# Mutations of an antibody Fv against an exported protein of Halobacteriovorax marinus

The target is an exported protein from Halobacteriovorax marinus, possibly a single domain of it.

Target sequence: MKKLITICALAASFTTFADCTNSFNKGVTQYNLGASYFQDGMNHYQRAVDESRGQGRRSIICEALLKSNTGFDVATRSFLSCTTAFGEAASSCSGTTGQIARDNQQTCAENHSVSEDNYAAILETLKATCFGEEGNTLINTVVRSL

Starting Fv, with heavy (HC) and light (LC) chains each numbered sequentially: VH: EVKLLESGPGLVQPSQTLSLTCTVSGFSLTDYGVSWVRQPPGKGLEWIAAINKLGAKTYNSALKSRLSINRDTSKSQVFLKMNSLQTEDTAIYFCTRRKSSSGEDYWGPGTMVTVSS VL: DIQMTQSPPSLSASLGDKVTITCQASQDIFIQLAWYQQKPGKAPRQLIRYASSLGLGTPSRFSGSGSGRDFSFSISNVASEDIASYYCLQTQSPSTFGAGTKLEIK

The two are predicted to dock like this:
């Protein structure tokens, strides 16, 4: 699984337009949410790997894969939001803050791609491992409990 | 119908800059990324650069200092620039469609670029 | 960048044989690997994505398997139209091709 790239989250005490500060802070908030859900995705992926190397209990593997997929799905949406927010900040902020916003926009767009890639790969594994005959019944039970 | 078509100069001199254009149809650049892949005559495939549906750019690290990828989504075009050309840059250059980590699923026919004095 | 070690560099097979090509990644890439066929003078064609998922129109005699770092591609019942070069691609960004395997029929 590919790791995230970190943004520059400068907490600046500076006089800027309200649109600049609001957009930049929204970008940081959405980045932090995306990073948190991405880490959840990674942790549950590792749980699935550990179980498959251990006892190999299918219900636990499939629950972990489903939670991993959910984490990366939310991360994908959050990183899309931070891409948009830092794009707005890049337009409304000037000087150094404007340049940081443009760099953060690029980072959010890259992290969106990483999160989407992980989501798609986990989904293929869910289909192959968990959506077979008896696996479909098990997955439906786990989905309802989420 | 998904199509990609490469265009650019066939012959360039060493130290010059290569400029290639990929014109796409049948899909939007805001829905899919585009990659560039090259193949020297008689040799294997080399992945060189991509731009994703959000405009994020990635490059082969060995070539990154000489590469620039850009796009114009309203014209359905993706551009590749390569500076400081050398004879070993002689290759067929392909543009390809890419979504997520499923890989390059549609390919242009390629354009031959010869770097020679 | 992630290195891909593809083996063997060339294969010679008889019609009807089963052949296997392998790729090893320098780090864990999960199932983010595709396989390509390239016939002389043509653009490559994607046969397999996500290590094992057949592409549209890919004959069922082609198969792929693996996850993590070790991947295999097999052609069952090799036919004359299978004369081509075959490449793996790790599909993270930046991506990396294996060096290729040339298949010849005796």
């Amino acid at each position: 699984m590919k790791k995230l790239i970190t943004i520059c989250a400068l907490a600046a005490s500076f006089t800027t337009f309200a649109d600049c500060t609001n957009s930049f802070n929204k970008g940081v908030t959405q980045y932090n949410l995306g990073a948190s859900y991405f880490q959840d995705g990674m942790n549950h992926y590792q749980r699935a790997v550990d179980e498959s190397r251990g006892q190999g209990r299918r219900s636990i593997i499939c629950e972990a894969l489903l939670k991993s997929n959910t984490g990366f799905d939310v991360a994908t949406r959050s990183f899309l939001s931070c891409t948009t927010a830092f794009g707005e900040a890049a337009s409304s902020c000037s000087g150094t803050t404007g340049q940081i916003a443009r760099d953060n926009q690029q980072t959010c767009a890259e992290n969106h791609s990483v999160s989407e890639d992980n989501y798609a790969a986990i989904l293929e594994t869910l289909k192959a491992t968990c959506f077979g005959e008896e696996g479909n019944t098990l997955i439906n039970t786990v989905v309802r409990s989420l | 119908e998904v199509k990609l078509l490469e265009s650019g100069p066939g012959l360039v001199q060493p130290s010059q800059t290569l400029s290639l254009t990929c014109t796409v149809s049948g899909f939007s650049l805001t829905d899919y990324g585009v990659s560039w892949v090259r193949q020297p005559p008689g040799k294997g495939l080399e992945w060189i650069a991509a731009i994703n549906k959000l405009g994020a750019k990635t490059y082969n690290s060995a070539l990154k200092s000489r590469l620039s990828i850009n796009r114009d989504t309203s014209k359905s075009q993706v551009f590749l620039k390569m500076n400081s050309l050398q004879t070993e840059d002689t290759a067929i250059y392909f543009c390809t469609r890419r979504k997520s980590s499923s890989g390059e699923d549609y390919w242009g026919p390629g354009t031959m670029v010869t770097v020679s004095s | 960048d992630i290195q891909m070690t593809q083996s063997p560099p060339s294969l010679s097979a008889s019609l009807g044989d089963k052949v296997t090509i392998t790729c090893q990644a320098s780090q864990d890439i999960f199932i983010q690997l595709a396989w390509y066929q390239q016939k002389p003078g043509k653009a490559p064609r994607q046969l397999i994505r996500y290590a094992s998922s057949l592409g549209l129109g890919t004959p069922s005699r082609f198969s792929g398997s693996g996850s993590g770092r070790d991947f295999s591609f097999s052609i069952s019942n090799v036919a004359s139209e299978d004369i081509a070069s075959y490449y793996c691609l790790q599909t993270q960004s930046p991506s990396t091709f294996g060096a290729g395997t040339k298949l010849e029929i005796k």

All structures and effects on binding described here are computed estimates, plausible but not measured.

## HC L54H and LC Y50W

HC Leu54, in CDR-H2, lies against target Leu80, Ala109 and His112, while LC Tyr50, in CDR-L2, rests on target Ala121 and Glu124. Here the change to histidine and tryptophan sharply lowers predicted binding. No reliable complex emerges, and the starting design remains the template for further mutation. Histidine may be too polar for a largely nonpolar patch, or tryptophan too bulky for its site.

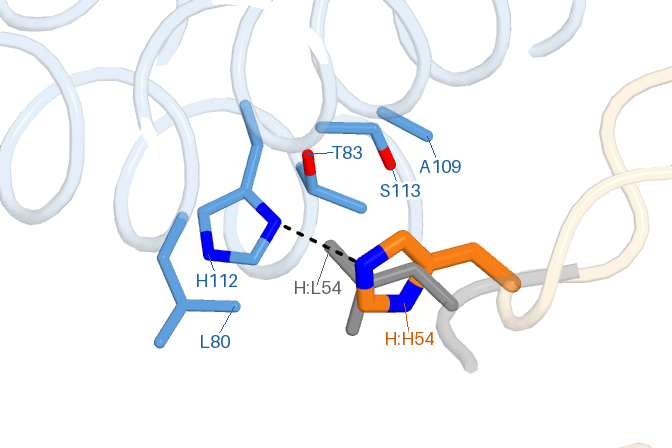
HC L54H near target Leu80, Ala109 and His112, with the old side chain in gray, the new one in orange and target residues in blue. Throughout, dashed lines are the polar contacts of just the one model drawn; the text goes by what most predictions agree on, which may be fewer bonds.

## HC S100N and HC S101R

Both CDR-H3 serines hydrogen-bond to target Asp117, with Ser101 using its backbone and also lying against the aspartate. According to the prediction, the two mutations make the binder far worse at holding the target, so neither is kept. The variant cannot be placed with confidence. Arginine would complement the aspartate's charge, but larger side chains may crowd a loop that approaches the helix so closely.

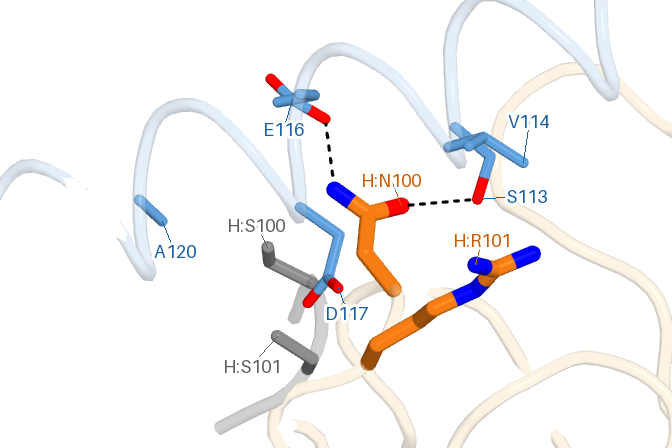
HC S100N and HC S101R beside target Ser113, Glu116 and Asp117.

## HC N52D and LC Y50N

HC Asn52, in CDR-H2, grazes target Ala109 and Ser113, and LC Tyr50 covers target Ala121 and Glu124. For this variant, the interface is predicted to bind far worse, and the template stands. The binding geometry is unresolved. Aspartate could be repelled by this acidic face of the target, while asparagine offers Ala121 little nonpolar surface.

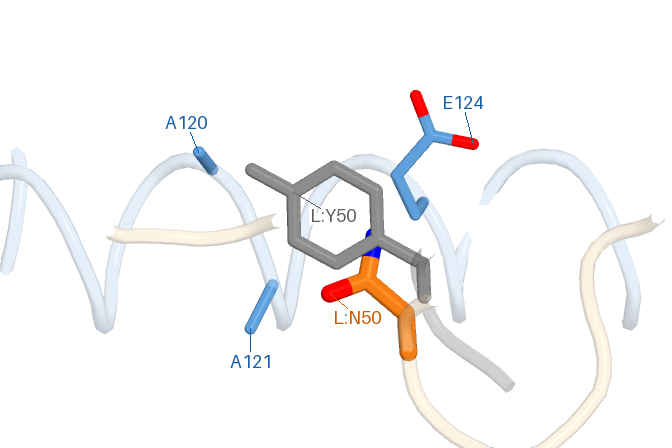
LC Y50N opposite target Ala120, Ala121 and Glu124.

## HC G33N and LC I31R

HC Gly33, in CDR-H1, has no stable contact with the target, whereas LC Ile31, in CDR-L1, sits against target Ala121. Here introducing asparagine and arginine greatly lowers expected binding, and both are discarded. No dependable arrangement of the partners is found. A long, charged arginine plausibly suits the alanine's methyl group poorly, although the asparagine may contribute to the loss.

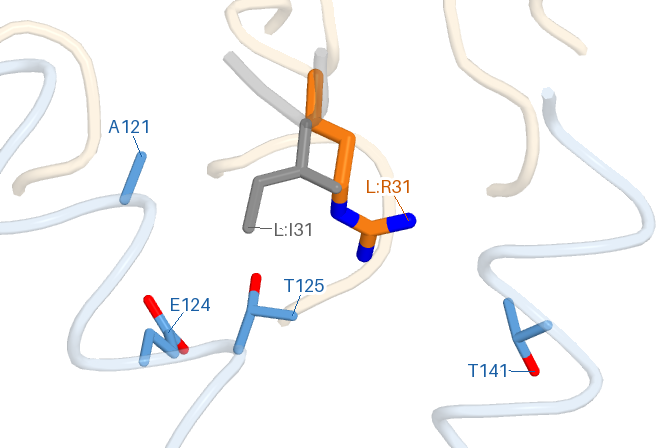
LC I31R near target Ala121, Glu124 and Thr125.

## HC S100R and LC Q92K

HC Ser100 hydrogen-bonds to target Asp117, and LC Gln92, in CDR-L3, only brushes target Met1 and Lys2. The prediction has these mutations leaving the binder much worse at holding the target, so the template is unchanged. The complex is again poorly defined. Both replacements of Ser100 enlarge it, which suggests limited room, but the new lysine could also be repelled by target Lys2.

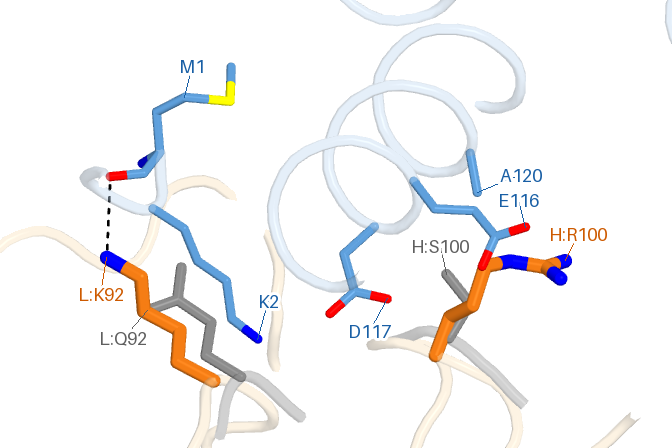
HC S100R and LC Q92K with target Met1, Lys2, Glu116 and Asp117.

## HC L54T and HC A56M

Within CDR-H2, Leu54 meets target Leu80, Ala109 and His112, and Ala56 lies against target Ala109 and Glu110. For the doubly mutated loop, the modelled interface binds far worse, and the variant is set aside. Its contacts cannot be assigned reliably. Threonine probably lacks leucine's nonpolar reach, and methionine may overfill the space occupied by alanine.

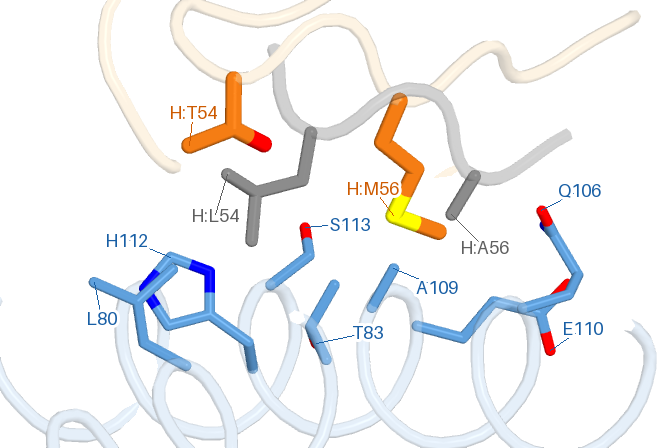
HC L54T and HC A56M facing target Leu80, Ala109, Glu110 and His112.

## HC N52L and LC Y50V

This variant replaces HC Asn52, at the edge of target Ala109 and Ser113, and LC Tyr50, which lies on target Ala121 and Glu124. Here the pair keeps predicted binding about steady and does not displace the template.

HC Leu52 skims target Glu110 and Ser113, while LC Val50 retains only the contact with Ala121. HC Ser100 gains a hydrogen bond to target Glu116 and LC Arg49 a salt bridge to Glu124, but LC Phe30 loses Thr125. An aromatic ring thus appears dispensable at LC position 50, where a modest nonpolar side chain may suffice in this combination.

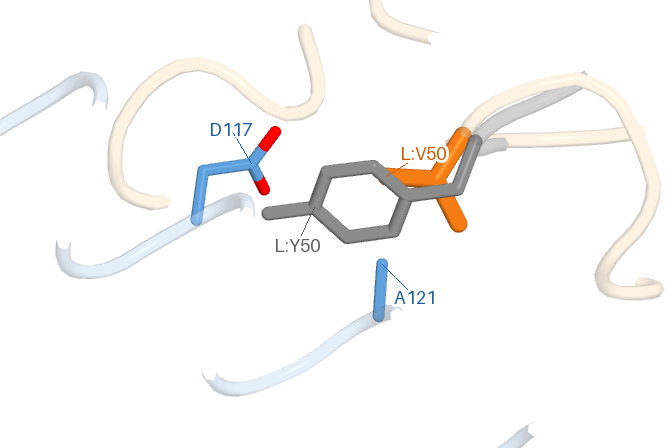
LC Y50V with target Asp117 and Ala121, the old binder superimposed on the new pose.

## LC D28T and LC I31S

In CDR-L1, Asp28 lightly contacts target Met1 and Tyr45, and Ile31 leans on target Ala121. According to the prediction, threonine and serine make the binder worse at holding the target, and neither is retained. No trustworthy placement is obtained. Serine, like arginine earlier, removes an aliphatic partner for Ala121, a possible common cause that neither variant isolates.

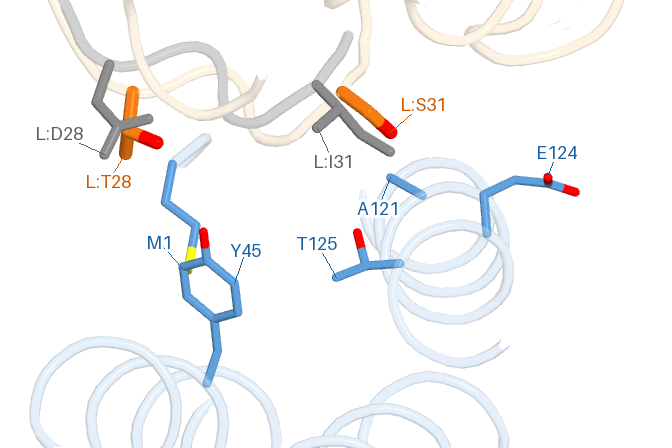
LC I31S and LC D28T near target Met1, Tyr45 and Ala121.

## HC V34L and HC K57R

HC Val34, in CDR-H1, makes no persistent target contact, and HC Lys57, in CDR-H2, just reaches target Gln106 and Glu110. For this variant, the interface is predicted to bind better, and it becomes the template.

HC Leu34 stays clear of the target. HC Arg57 forms a backbone hydrogen bond to target Gln106, and HC Asn52 now hydrogen-bonds to the backbone of Ala109. Since neither bond requires a new side chain, the gain may come from a better-seated CDR-H2, to which either mutation could contribute.

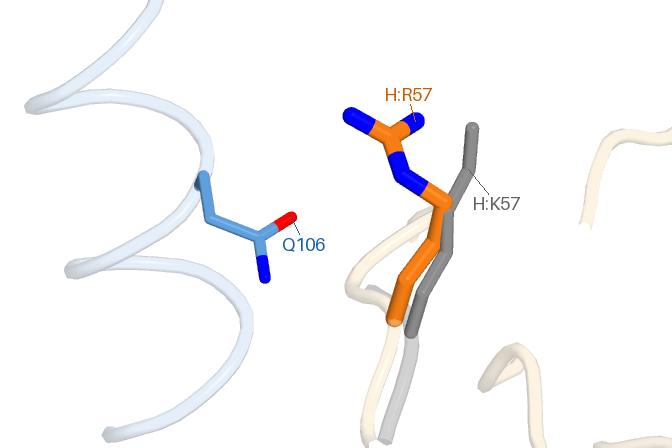
HC K57R beside target Gln106.

## HC G33I and HC G103K

Neither HC Gly33 nor HC Gly103, in CDR-H3, contacts the target consistently. Here replacing them with isoleucine and lysine raises computed binding, and both join the template.

HC Ile33 grazes target Ser113 and HC Lys103 grazes Glu124, while LC Phe30 loses target Thr125 and LC Gln32 loses Ala121. These contacts do not explain the gain. Replacing glycines may stiffen the loops, and lysine complements the acidic surface, though stiffening did not rescue the earlier variant containing HC G33N.

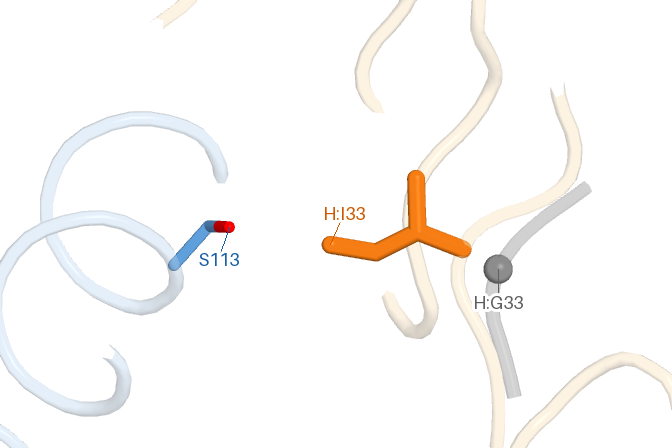
HC G33I next to target Ser113.

## HC N52P and HC L54V

In the template, HC Asn52 hydrogen-bonds to the backbone of target Ala109, and HC Leu54 nestles against target Leu80, Thr83, Ala109 and His112. The calculation finds that proline and valine make the binder far worse at holding the target, so both are dropped. The partners adopt no credible arrangement. Leucine was tolerated at position 52 in an earlier template, so the lost hydrogen bond may matter less than proline's backbone constraint or valine's shorter reach.

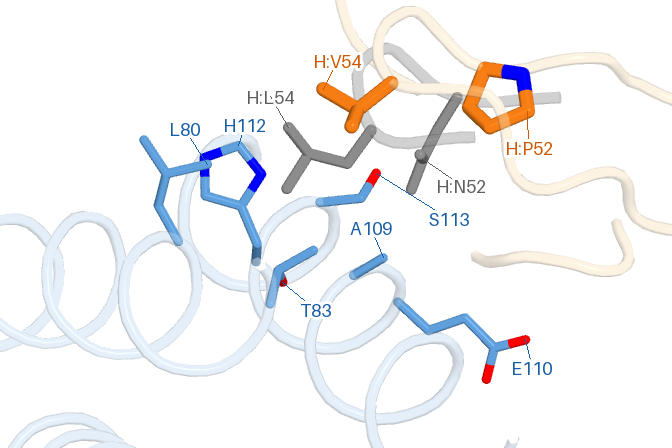
HC L54V and HC N52P among target Leu80, Thr83, Ala109 and His112.

## LC F30H and LC R49Y

LC Phe30, in CDR-L1, lies against target Tyr45, Ala121 and Ile122, and the framework residue LC Arg49 now forms a salt bridge with target Glu124. For this variant, the interface is expected to bind far worse, leaving the template in place.

The binder shifts on the target. LC His30 contacts target Leu80 and hydrogen-bonds to Ser81, while LC Tyr49 has no lasting partner. HC Ala56 loses target Ala109 and Glu110, and HC Arg57 loses its bond to Gln106. Giving up a hydrophobic anchor and a charge pair together probably destabilizes the original orientation.

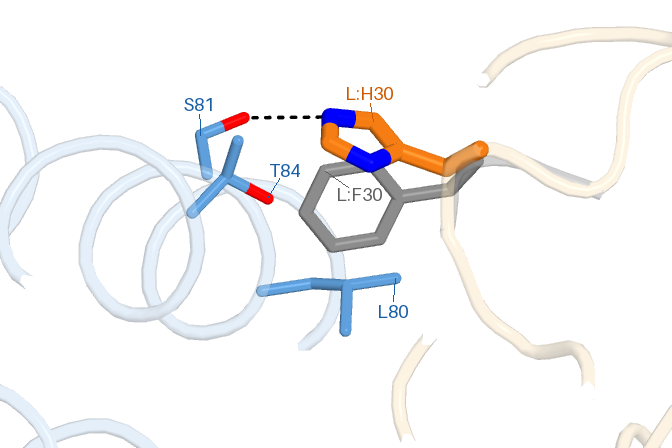
LC F30H with target Leu80, Ser81 and Thr84, the old binder superimposed on the new pose.

## HC A56H and LC F30V

HC Ala56 sits against target Ala109 and Glu110, and LC Phe30 spans target Tyr45, Ala121 and Ile122. Here histidine and valine together steeply lower modelled binding and are not carried forward. Where the variant would sit is uncertain. Histidine, like methionine, may be too large for HC position 56, and valine, although hydrophobic, may be too small to replace the phenyl ring.

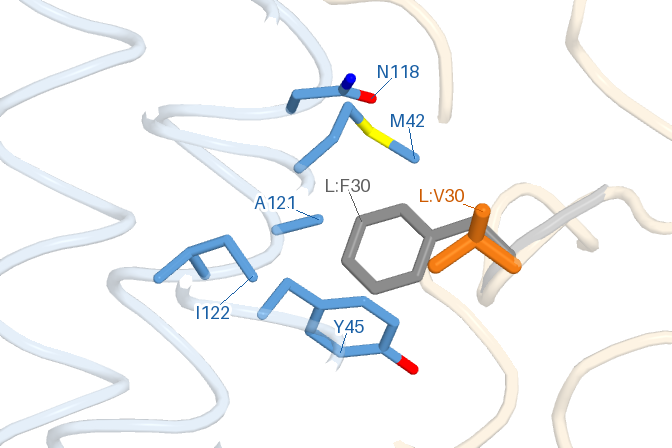
LC F30V near target Tyr45, Ala121 and Ile122, the variant superimposed on the earlier design's pose.

## LC I31L and LC Q92G

LC Ile31 contacts target Ala121, while LC Gln92 no longer has a consistent target partner. According to the prediction, leucine and glycine make the binder better at holding the target, and both are adopted.

LC Leu31 preserves the Ala121 contact, and LC Gly92 stays off the target. LC Gln32 gains a hydrogen bond to the backbone of target Asp117, and LC Ser53 settles against Glu124, while HC Ala56 loses Glu110 and LC Phe30 loses Ala121. Unlike arginine or serine, leucine keeps position 31 aliphatic and may allow a closer fit, though the glycine could share the credit.

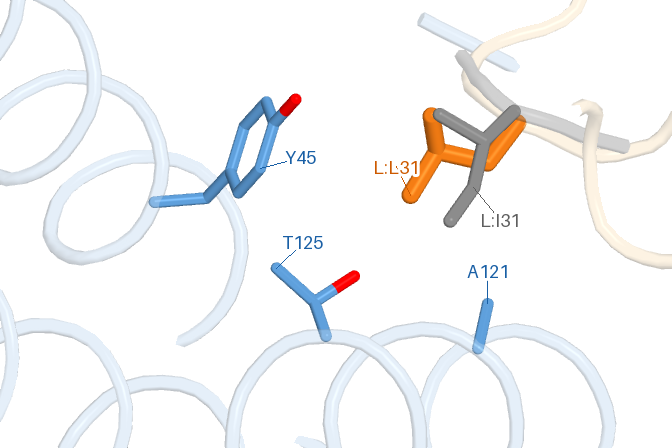
LC I31L with target Tyr45, Ala121 and Thr125.

## The final design and the target's preferences

The best design overall carries HC G33I, V34L, K57R and G103K with LC I31L and Q92G. It is predicted to bind far better than the starting Fv, through a confidently modelled interface.

Final sequence: VH: EVKLLESGPGLVQPSQTLSLTCTVSGFSLTDYILSWVRQPPGKGLEWIAAINKLGARTYNSALKSRLSINRDTSKSQVFLKMNSLQTEDTAIYFCTRRKSSSKEDYWGPGTMVTVSS VL: DIQMTQSPPSLSASLGDKVTITCQASQDIFLQLAWYQQKPGKAPRQLIRYASSLGLGTPSRFSGSGSGRDFSFSISNVASEDIASYYCLQTGSPSTFGAGTKLEIK

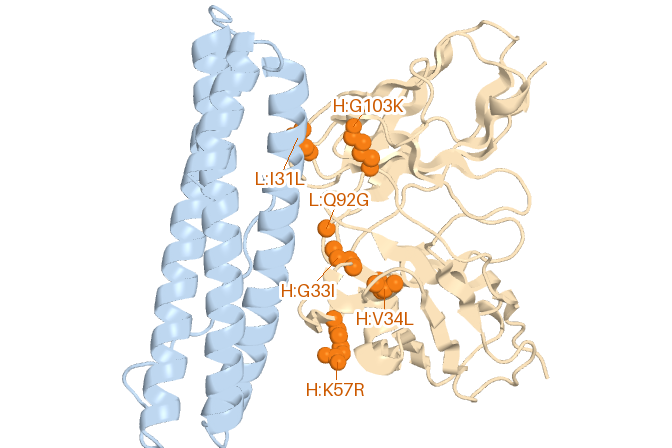
The final complex, with the target in pale blue, the binder in pale orange and side chains that differ from the start as orange spheres.

The predictions favor hydrophobic anchors on either side of a polar center, although paired mutations leave each individual preference an inference. One anchor is HC Leu54, against target Leu80, Thr83, Ala109 and His112, with a small HC Ala56 alongside. The other is the ring of LC Phe30, against target Tyr45, Asn118 and Ile122. Nearby, target Ala121 is best met by nonpolar surface, from leucine at LC position 31 and tyrosine, or perhaps valine, at LC position 50.

The target's acidic residues favor well-placed positive charges and hydrogen-bond donors. Glu116 pairs with HC Lys53, Asp117 with HC Arg98 and the compact HC Ser100, and Glu124 with LC Arg49 and Ser53. LC Gln32 bonds to target Asn118 and the Asp117 backbone, while HC Asn52 and the HC Arg57 backbone secure target Ala109 and Gln106.

The predictions argue against shortening either anchor or making it polar, enlarging HC Ala56 or Ser100, placing aspartate or proline at HC position 52, and presenting polar side chains to target Ala121. They favor preserving the core contacts and refining their surroundings through conservative substitutions or changes at the edge of the interface.